Design review of a minibinder against a Geobacteraceae Y1_Tnp domain-containing transposase

The binder covers the edge and one face of a beta sheet in this transposase, along with a neighbouring loop and the start of a helix. Its 73 residues supply a strand that pairs with the sheet edge, two helices that rest against the sheet, and an N-terminal loop that meets a charged patch. All structures and binding effects here are computed and would need confirming by experiment.

Target sequence: MPRQPRLDIPDVLHHVIVRGIERRDIFAEDADKERFVASLSALLTKSATKCYAWALMSNHLHLLLMPTRVSLAETMRRLLTGYAVYFNRKYQRCGHLFQNRYKSILCGQP

Starting binder: MSKENKDYIKIIPDEVIEAFELHLEQGGNSKELIKALKRFVKAVEKETKSPKVKKQLKKAKKFLKKLEKKLNQ

Predicted complex (target, then binder):
């Protein structure tokens, strides 16, 4: 079954799920989670994206977002790329940190 | 053991309350936001083993219940 394209509809709630490649940890300590939240906060302000909830586990995360002016895809790309650079530098890793695509579940559609 | 790696959850109350109040004034999507937050809480609850996160989820459920009650009145 072919993959569904990600829907990037402004003013609709998205439940976003991001996982580490091969189910690997994406946060090794609380400081990494704090760094992710700081990066998220900065990008939400720049993109005028609303965030209503987040959950950070060792190998995956959830966000509840409503994009407005900047596409969800662009916001997530900047967020995940910036964090992957931070994590890889800190832990002396190379390569992809996250699975290729995040999962996005539209909320409130009939 | 100075390097803790705890599961975290945060429902951002100010953003939720603001959206709720705006939707009450304009007849918007407060019901859909509450539904989405309930689904979010349930998804995290199934995935976490942290007693601390489970306690935070109980608080989140109470918060959402209060909002839902106000929406229905």
């Amino acid at each position: 079954m072919p993959r569904q394209p990600r829907l990037d509809i402004p003013d609709v709630l998205h439940h976003v799920i991001v996982r580490g490649i091969e189910r690997r940890d994406i946060f090794a300590e609380d400081a990494d989670k704090e760094r992710f939240v700081a990066s998220l906060s900065a990008l939400l302000t720049k993109s005028a994206t609303k965030c209503y909830a987040w959950a950070l586990m060792s190998n995956h995360l959830h966000l509840l977002l409503m994009p407005t002016r900047v596409s969800l895809a662009e916001t997530m790309r900047r967020l995940l790329t910036g964090y992957a650079v931070y994590f890889n530098r800190k832990y002396q890793r190379c390569g992809h940190l996250f699975q290729n695509r995040y999962k996005s579940i539209l909320c409130g559609q009939p | 053991m100075s390097k803790e790696n705890k599961d975290y959850i945060k429902i951002i109350p100010d953003e939720v309350i603001e959206a709720f109040e705006l939707h009450l004034e304009q007849g918007g999507n407060s019901k859909e936001l509450i539904k989405a937050l309930k689904r979010f809480v349930k998804a995290v609850e199934k995935e976490t083993k942290s007693p601390k996160v489970k306690k935070q989820l109980k608080k989140a459920k109470k918060f959402l219940k209060k909002l839902e009650k106000k929406l229905n009145q």

Each variant is made from the template, the best design so far. Binder residues are spelled out, while target residues take three-letter names.

1. Changing lysine 3 to histidine and leucine 33 to valine is predicted to give a weaker binder. Valine still meets target Leu13 and Tyr52, but histidine leaves Glu29, and neighbouring glutamate 4 loses its backbone hydrogen bond to Asp30. A loosened N-terminal loop may be the cost.

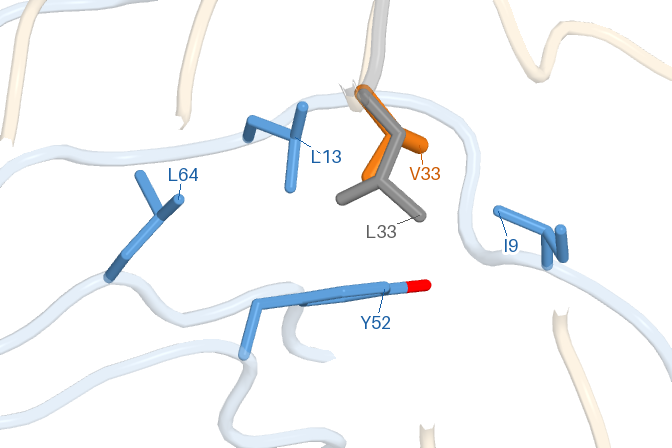
Leucine 33 (gray, old) to valine (orange, new), with target Ile9, Leu13, Tyr52 and Leu64 in blue. In every panel, a dashed line is a polar contact in that particular model; the discussion ignores those that don't recur across predictions.

2. According to the structural model, changing isoleucine 12 to alanine and histidine 23 to methionine increases binding. On the strand, alanine keeps the backbone bond to target Tyr52 and adds packing against Tyr52 and Trp54. Position 23, in the first helix, has no lasting contact either way, though an indirect contribution remains possible. Both replacements enter the template.

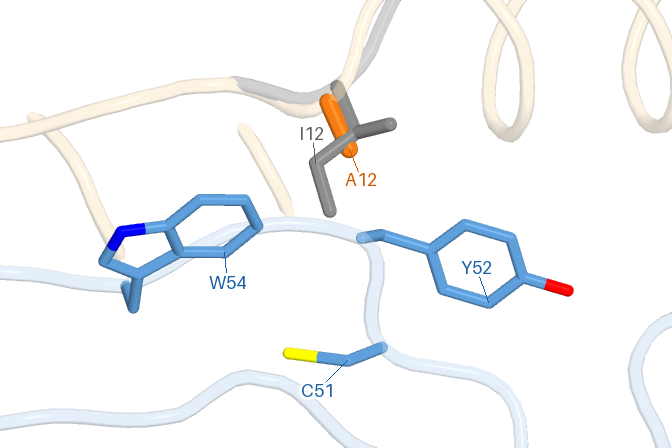
Isoleucine 12 to alanine, beside target Cys51, Tyr52 and Trp54.

3. With lysine 10 to proline and isoleucine 11 to phenylalanine, estimated affinity is far below the template's. Proline retains a backbone bond to target Trp54 and phenylalanine gains Ala53, but the loop loses contacts with Glu29 and Asp30. Proline restricts the backbone and lacks an amide hydrogen, so it may distort the strand.

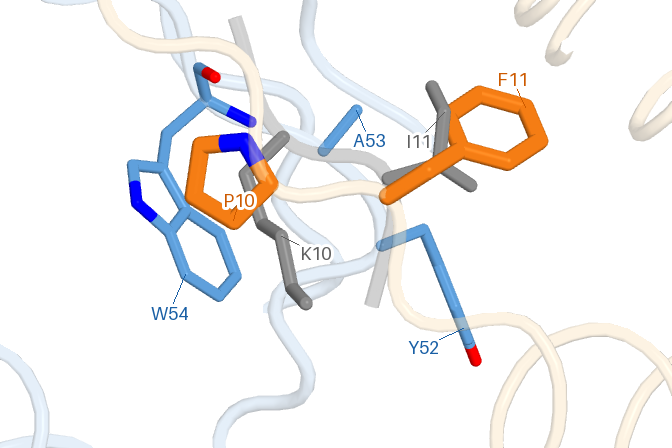
Lysine 10 to proline and isoleucine 11 to phenylalanine, along target Tyr52, Ala53 and Trp54.

4. Changing lysine 10 to serine and alanine 36 to threonine is expected to give a stronger binder. Serine preserves the pairing with target Trp54. Threonine, in the second helix, reaches beyond Leu64 to Leu13 and Cys107, perhaps filling spare room, while tyrosine 8 gains a hydrogen bond to Glu34. Both replacements are kept, their separate shares unknown.

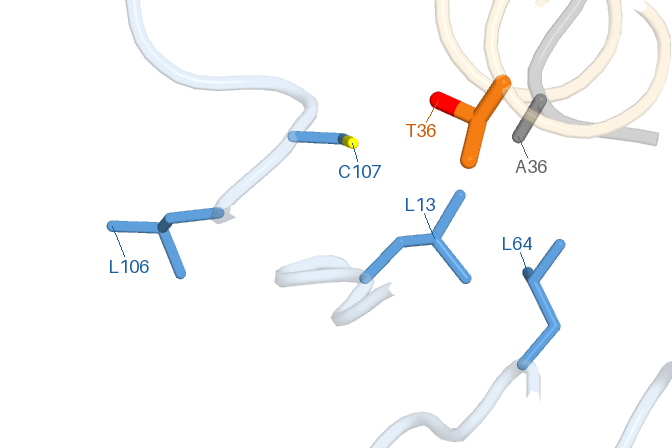
Alanine 36 to threonine, among target Leu13, Leu64, Leu106 and Cys107.

5. In the model, changing alanine 19 to arginine and asparagine 29 to glycine decreases binding. Arginine keeps target Tyr52 and adds Met66, but glycine gives up a glancing contact with Gly108, and lysine 3 loses its salt bridge to Glu29. Glycine may make the loop between the helices too flexible.

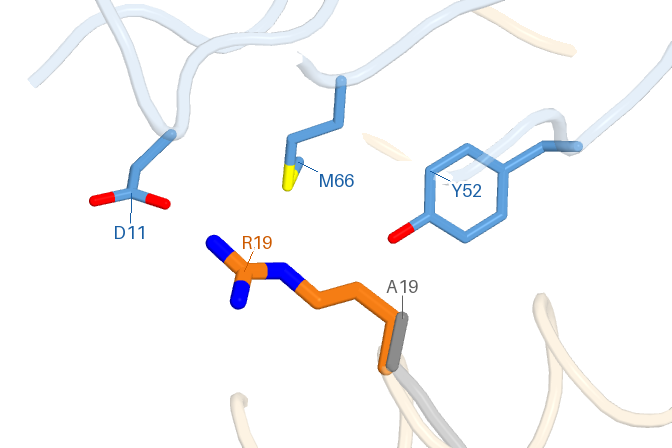
Alanine 19 to arginine, near target Asp11, Tyr52 and Met66.

6. For lysine 6 to methionine, tyrosine 8 to phenylalanine and glutamate 18 to arginine, estimated affinity is much lower than the template's. Lacking the hydroxyl, position 8 loses its hydrogen bond to target Glu34, and most of its packing goes too. Methionine meets Ala28 and Glu29, but the loop's backbone bonds to Asp30 disappear. These polar losses probably outweigh position 18's lost brush with Lys50.

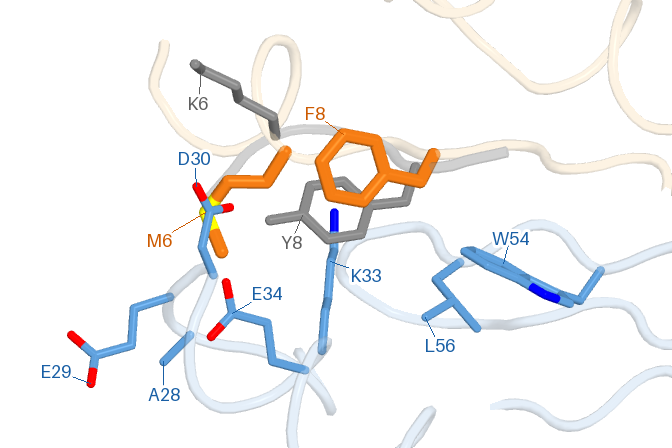
Tyrosine 8 to phenylalanine and lysine 6 to methionine, around target Asp30, Lys33, Glu34 and Trp54.

7. Changing tyrosine 8 to lysine, isoleucine 9 to phenylalanine and valine 16 to isoleucine is predicted to strengthen binding. Lysine trades the bond to target Glu34 for a salt bridge with Asp30 and stays paired with Leu56. Phenylalanine only grazes the sheet, and isoleucine remains on Tyr52. Charge pairing is a plausible but unisolated cause, and all three replacements carry forward.

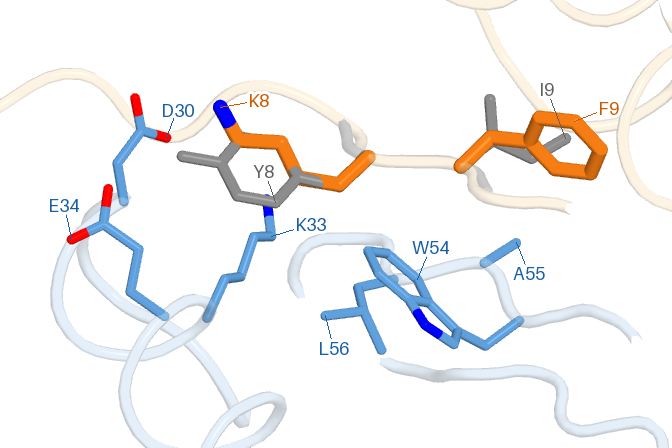
Tyrosine 8 to lysine and isoleucine 9 to phenylalanine, by target Asp30, Trp54, Ala55 and Leu56.

8. According to the model, changing asparagine 5 to tyrosine, aspartate 7 to asparagine and alanine 43 to serine sharply decreases binding. Asparagine 5's hydrogen bonds to target Lys33 and the Phe27 backbone vanish, as do the loop's backbone bonds to Asp30. Position 7 slackens against Met57, while 43 stays marginal. The bulky ring probably cannot fit where the small amide sits.

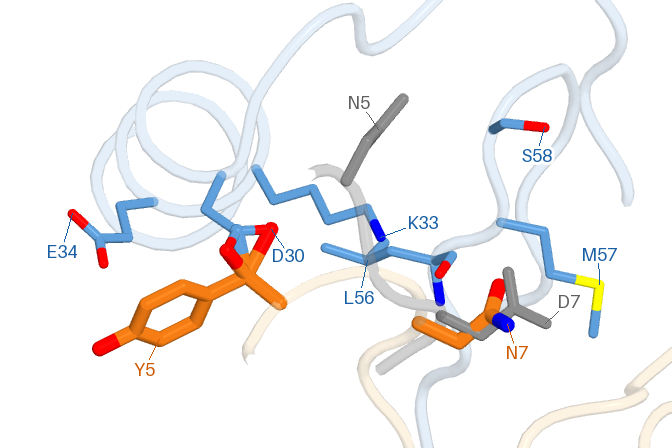
Asparagine 5 to tyrosine and aspartate 7 to asparagine near target Lys33 and Met57, with the old binder overlaid on the new pose.

9. With alanine 12 to serine and arginine 39 to phenylalanine, estimated affinity is close to the template's. Serine holds target Tyr52 just as alanine does. Phenylalanine gives the second helix a new contact with His15, without evident net benefit, so the template stands.

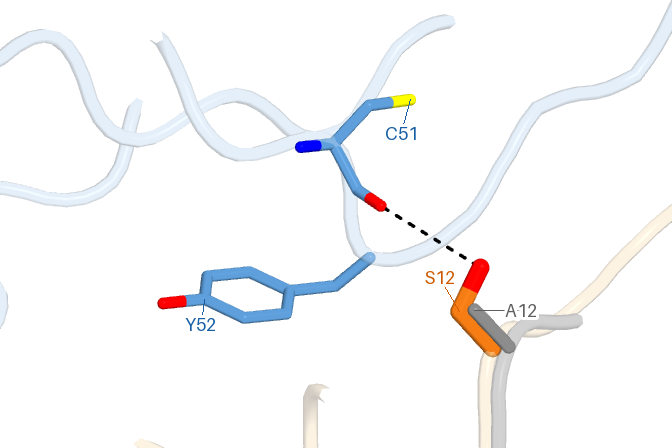
Alanine 12 to serine, beside target Cys51 and Tyr52.

10. Changing alanine 12 to tryptophan and isoleucine 16 to leucine is expected to leave an equally good binder. Tryptophan spreads from target Tyr52 onto Ala53 and Trp54, and leucine stays on Tyr52, while threonine 36 loses Leu64. The retained backbone bond may matter more at position 12 than side-chain size.

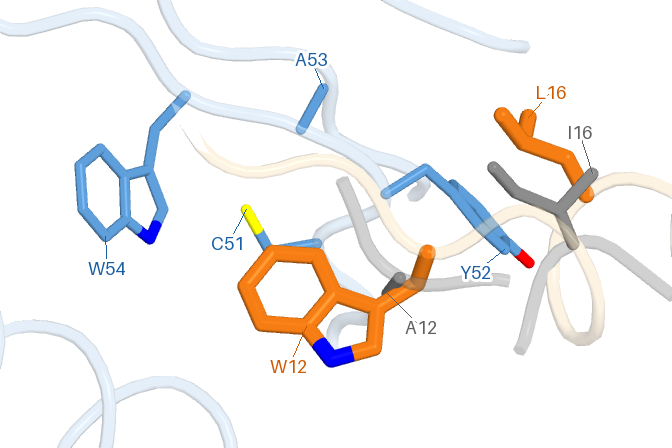
Alanine 12 to tryptophan and isoleucine 16 to leucine, against target Tyr52, Ala53 and Trp54.

11. In the model, changing lysine 8 to aspartate, glutamate 15 to aspartate and isoleucine 16 to glycine greatly decreases binding. Position 8 loses its salt bridge and brings a negative charge toward target Asp30, which also loses its backbone bond to glutamate 4. The shorter acid at 15 no longer reaches Lys50, and both 15 and 16 leave Tyr52. Repulsion, lost packing and a glycine-weakened helix could all contribute.

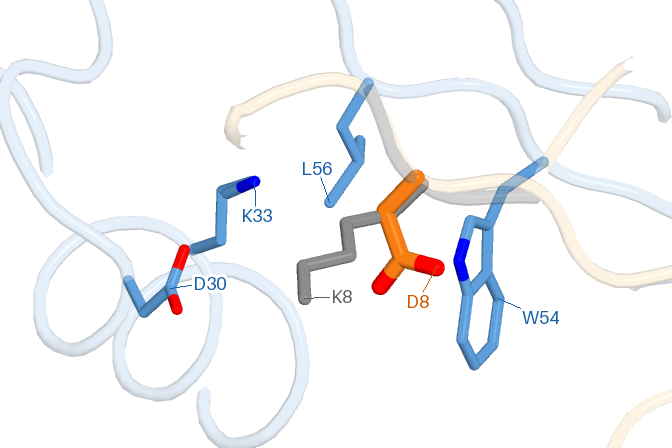
Lysine 8 to aspartate, near target Asp30, Lys33, Trp54 and Leu56.

12. For lysine 3 to arginine and alanine 19 to arginine, estimated affinity roughly matches the template's. The salt bridge to target Glu29 survives, and arginine 19 adds a hydrogen bond to Tyr52 and contact with Met66. Its tolerance here points to glycine 29 as the likelier liability in variant 5.

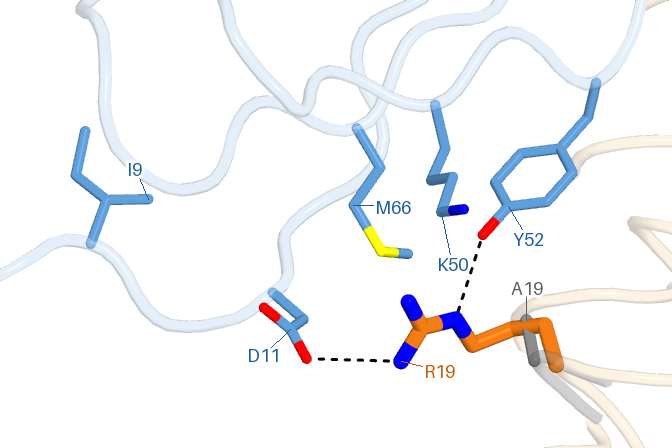
Alanine 19 to arginine, among target Asp11, Lys50, Tyr52 and Met66.

13. Changing lysine 3 to arginine, isoleucine 11 to lysine and leucine 22 to arginine is predicted to give a far weaker binder. No reliable pose emerges, so contacts cannot explain the result. Arginine 3 is tolerated in variant 12, and positions 11 and 22 have little or no target contact in the template, so charging them may disturb the binder's own fold.

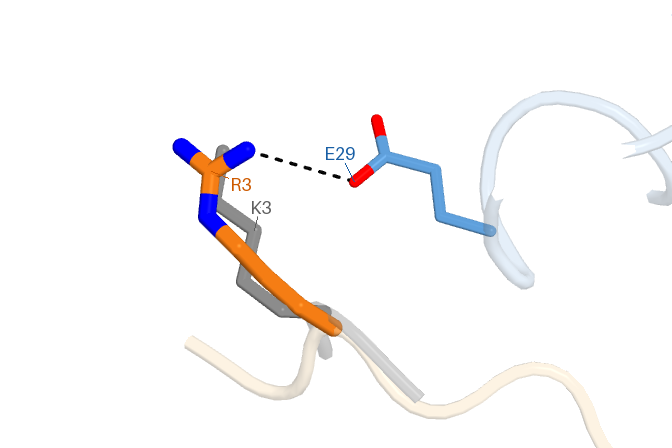
Lysine 3 to arginine, with target Glu29.

14. According to the model, changing leucine 33 to tyrosine and arginine 39 to asparagine leaves binding essentially unaffected. Tyrosine keeps target Leu13 but loses Tyr52, and position 39 stays out of contact. Small gains elsewhere, including a backbone bond from asparagine 5 to Asp30, may compensate.

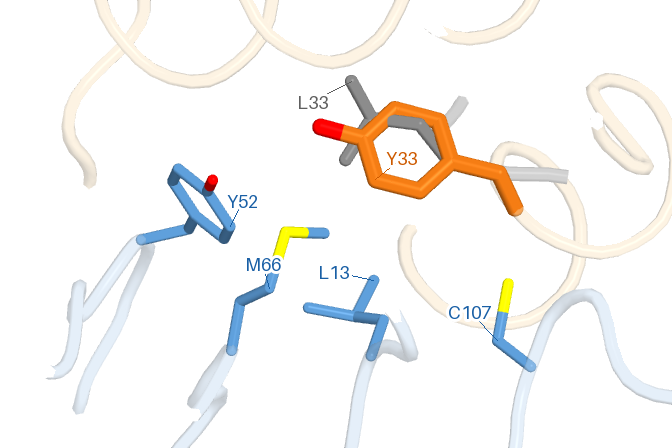
Leucine 33 to tyrosine, among target Leu13, Tyr52, Met66 and Cys107.

15. With alanine 19 to methionine and leucine 22 to tyrosine, estimated affinity stays near the template's. Methionine extends from target Tyr52 to Met66, while position 22 remains off the interface. As with arginine 19, reaching Met66 appears to add little.

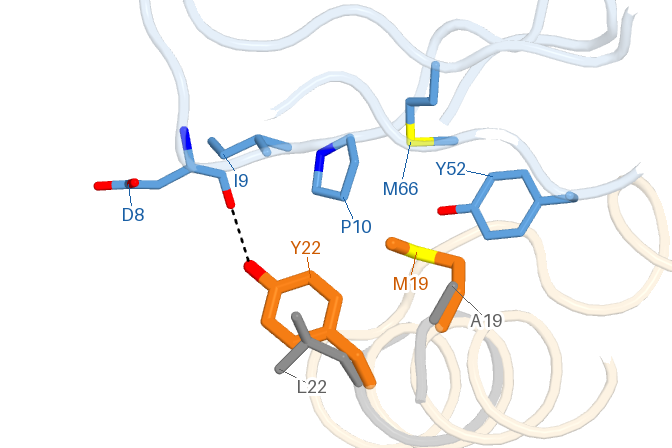
Alanine 19 to methionine and leucine 22 to tyrosine, with target Ile9, Pro10, Tyr52 and Met66.

16. Changing lysine 3 to arginine, glutamate 18 to isoleucine and leucine 22 to isoleucine is expected to give a comparable binder. Neither helix position engages the target before or after. The salt bridge from position 3 to Glu29 fades to a light touch, suggesting that it is dispensable.

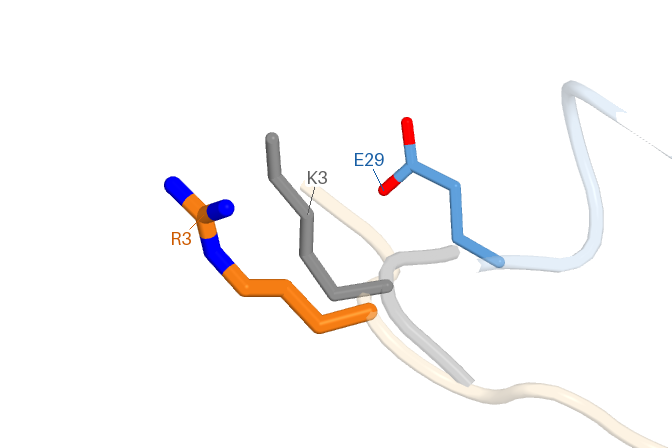
Lysine 3 to arginine, beside target Glu29.

17. In the model, changing lysine 8 to leucine and glutamate 32 to leucine leaves binding about the same. Leucine 8 gives up the salt bridge to target Asp30 but lies against Lys33, Trp54 and Leu56, and leucine 32 adds Cys107 to its Gly108 contact. Nonpolar packing may offset the lost charge pair.

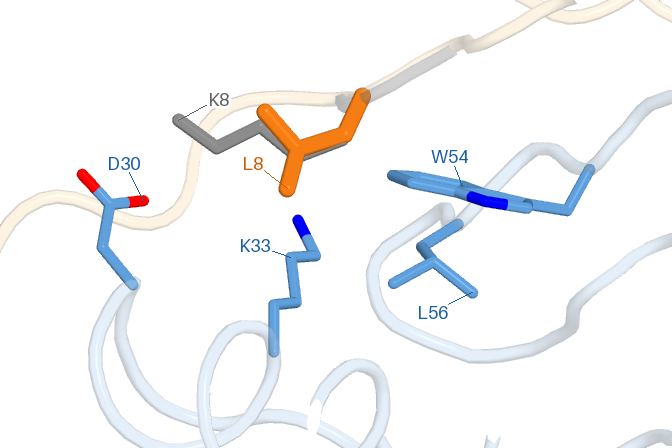
Lysine 8 to leucine, near target Asp30, Lys33, Trp54 and Leu56.

18. For serine 10 to glutamine, alanine 12 to isoleucine and glutamate 32 to serine, estimated affinity is similar to the template's. Both strand positions keep their backbone bonds to target Trp54 and Tyr52, isoleucine adds Cys51, and serine 32 only skims Gly108. Isoleucine's uneventful return cautions against crediting variant 2 to alanine alone.

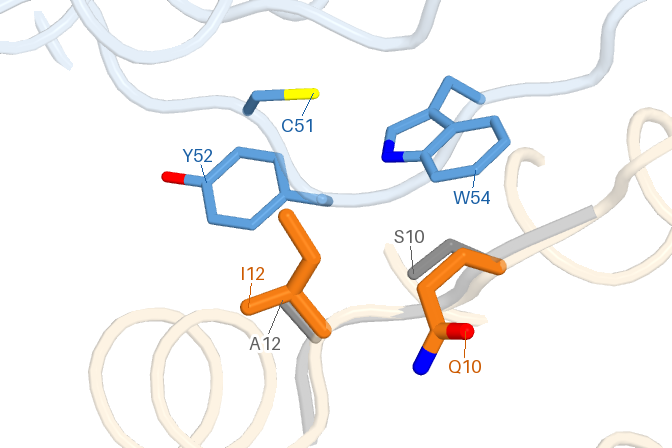
Serine 10 to glutamine and alanine 12 to isoleucine, along target Cys51, Tyr52 and Trp54.

The best design overall is variant 7, predicted to bind far better than the start. It carries lysine 8, phenylalanine 9, serine 10, alanine 12, isoleucine 16, methionine 23 and threonine 36.

Final binder: MSKENKDKFSIAPDEIIEAFELMLEQGGNSKELIKTLKRFVKAVEKETKSPKVKKQLKKAKKFLKKLEKKLNQ

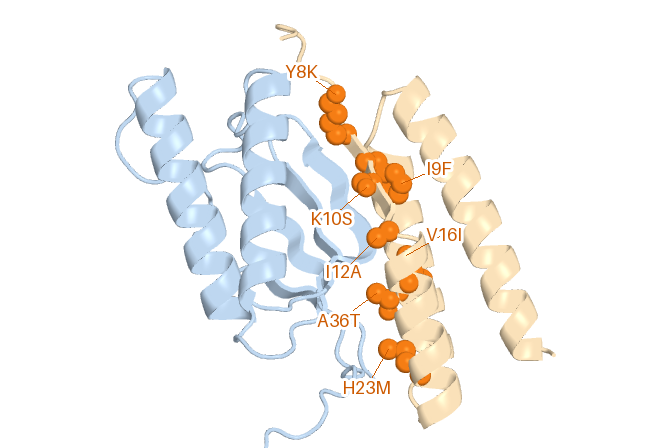
The final complex, with the target pale blue, the binder pale orange and side chains that differ from the start as orange spheres.

The predictions favor a binder strand whose positions 8, 10 and 12 pair through the backbone with target Leu56, Trp54 and Tyr52. Lysine or leucine suits position 8, serine or glutamine suits 10, and 12 accepts small and large side chains. In the loop, they favor asparagine 5 and intact backbone bonds to target Asp30: every variant seen to lose the one from glutamate 4 has weaker predicted binding.

On the helices, the favored designs have glutamate 15 against target Lys50, an aliphatic residue at 16 on Tyr52, and threonine 36 by Leu13 and Leu64. Leucine 37, phenylalanine 40 and valine 44 cover the sheet face, and glutamate 47 bonds to His60 and His62, though none of these four is varied. Extra contacts from 19 or 39 bring no clear gain. The choices to avoid, each seen only alongside other replacements, are proline in the strand, an acid or phenylalanine at 8, a bulky ring at 5, glycine at 16 or 29, and positive charge at 11 or 22.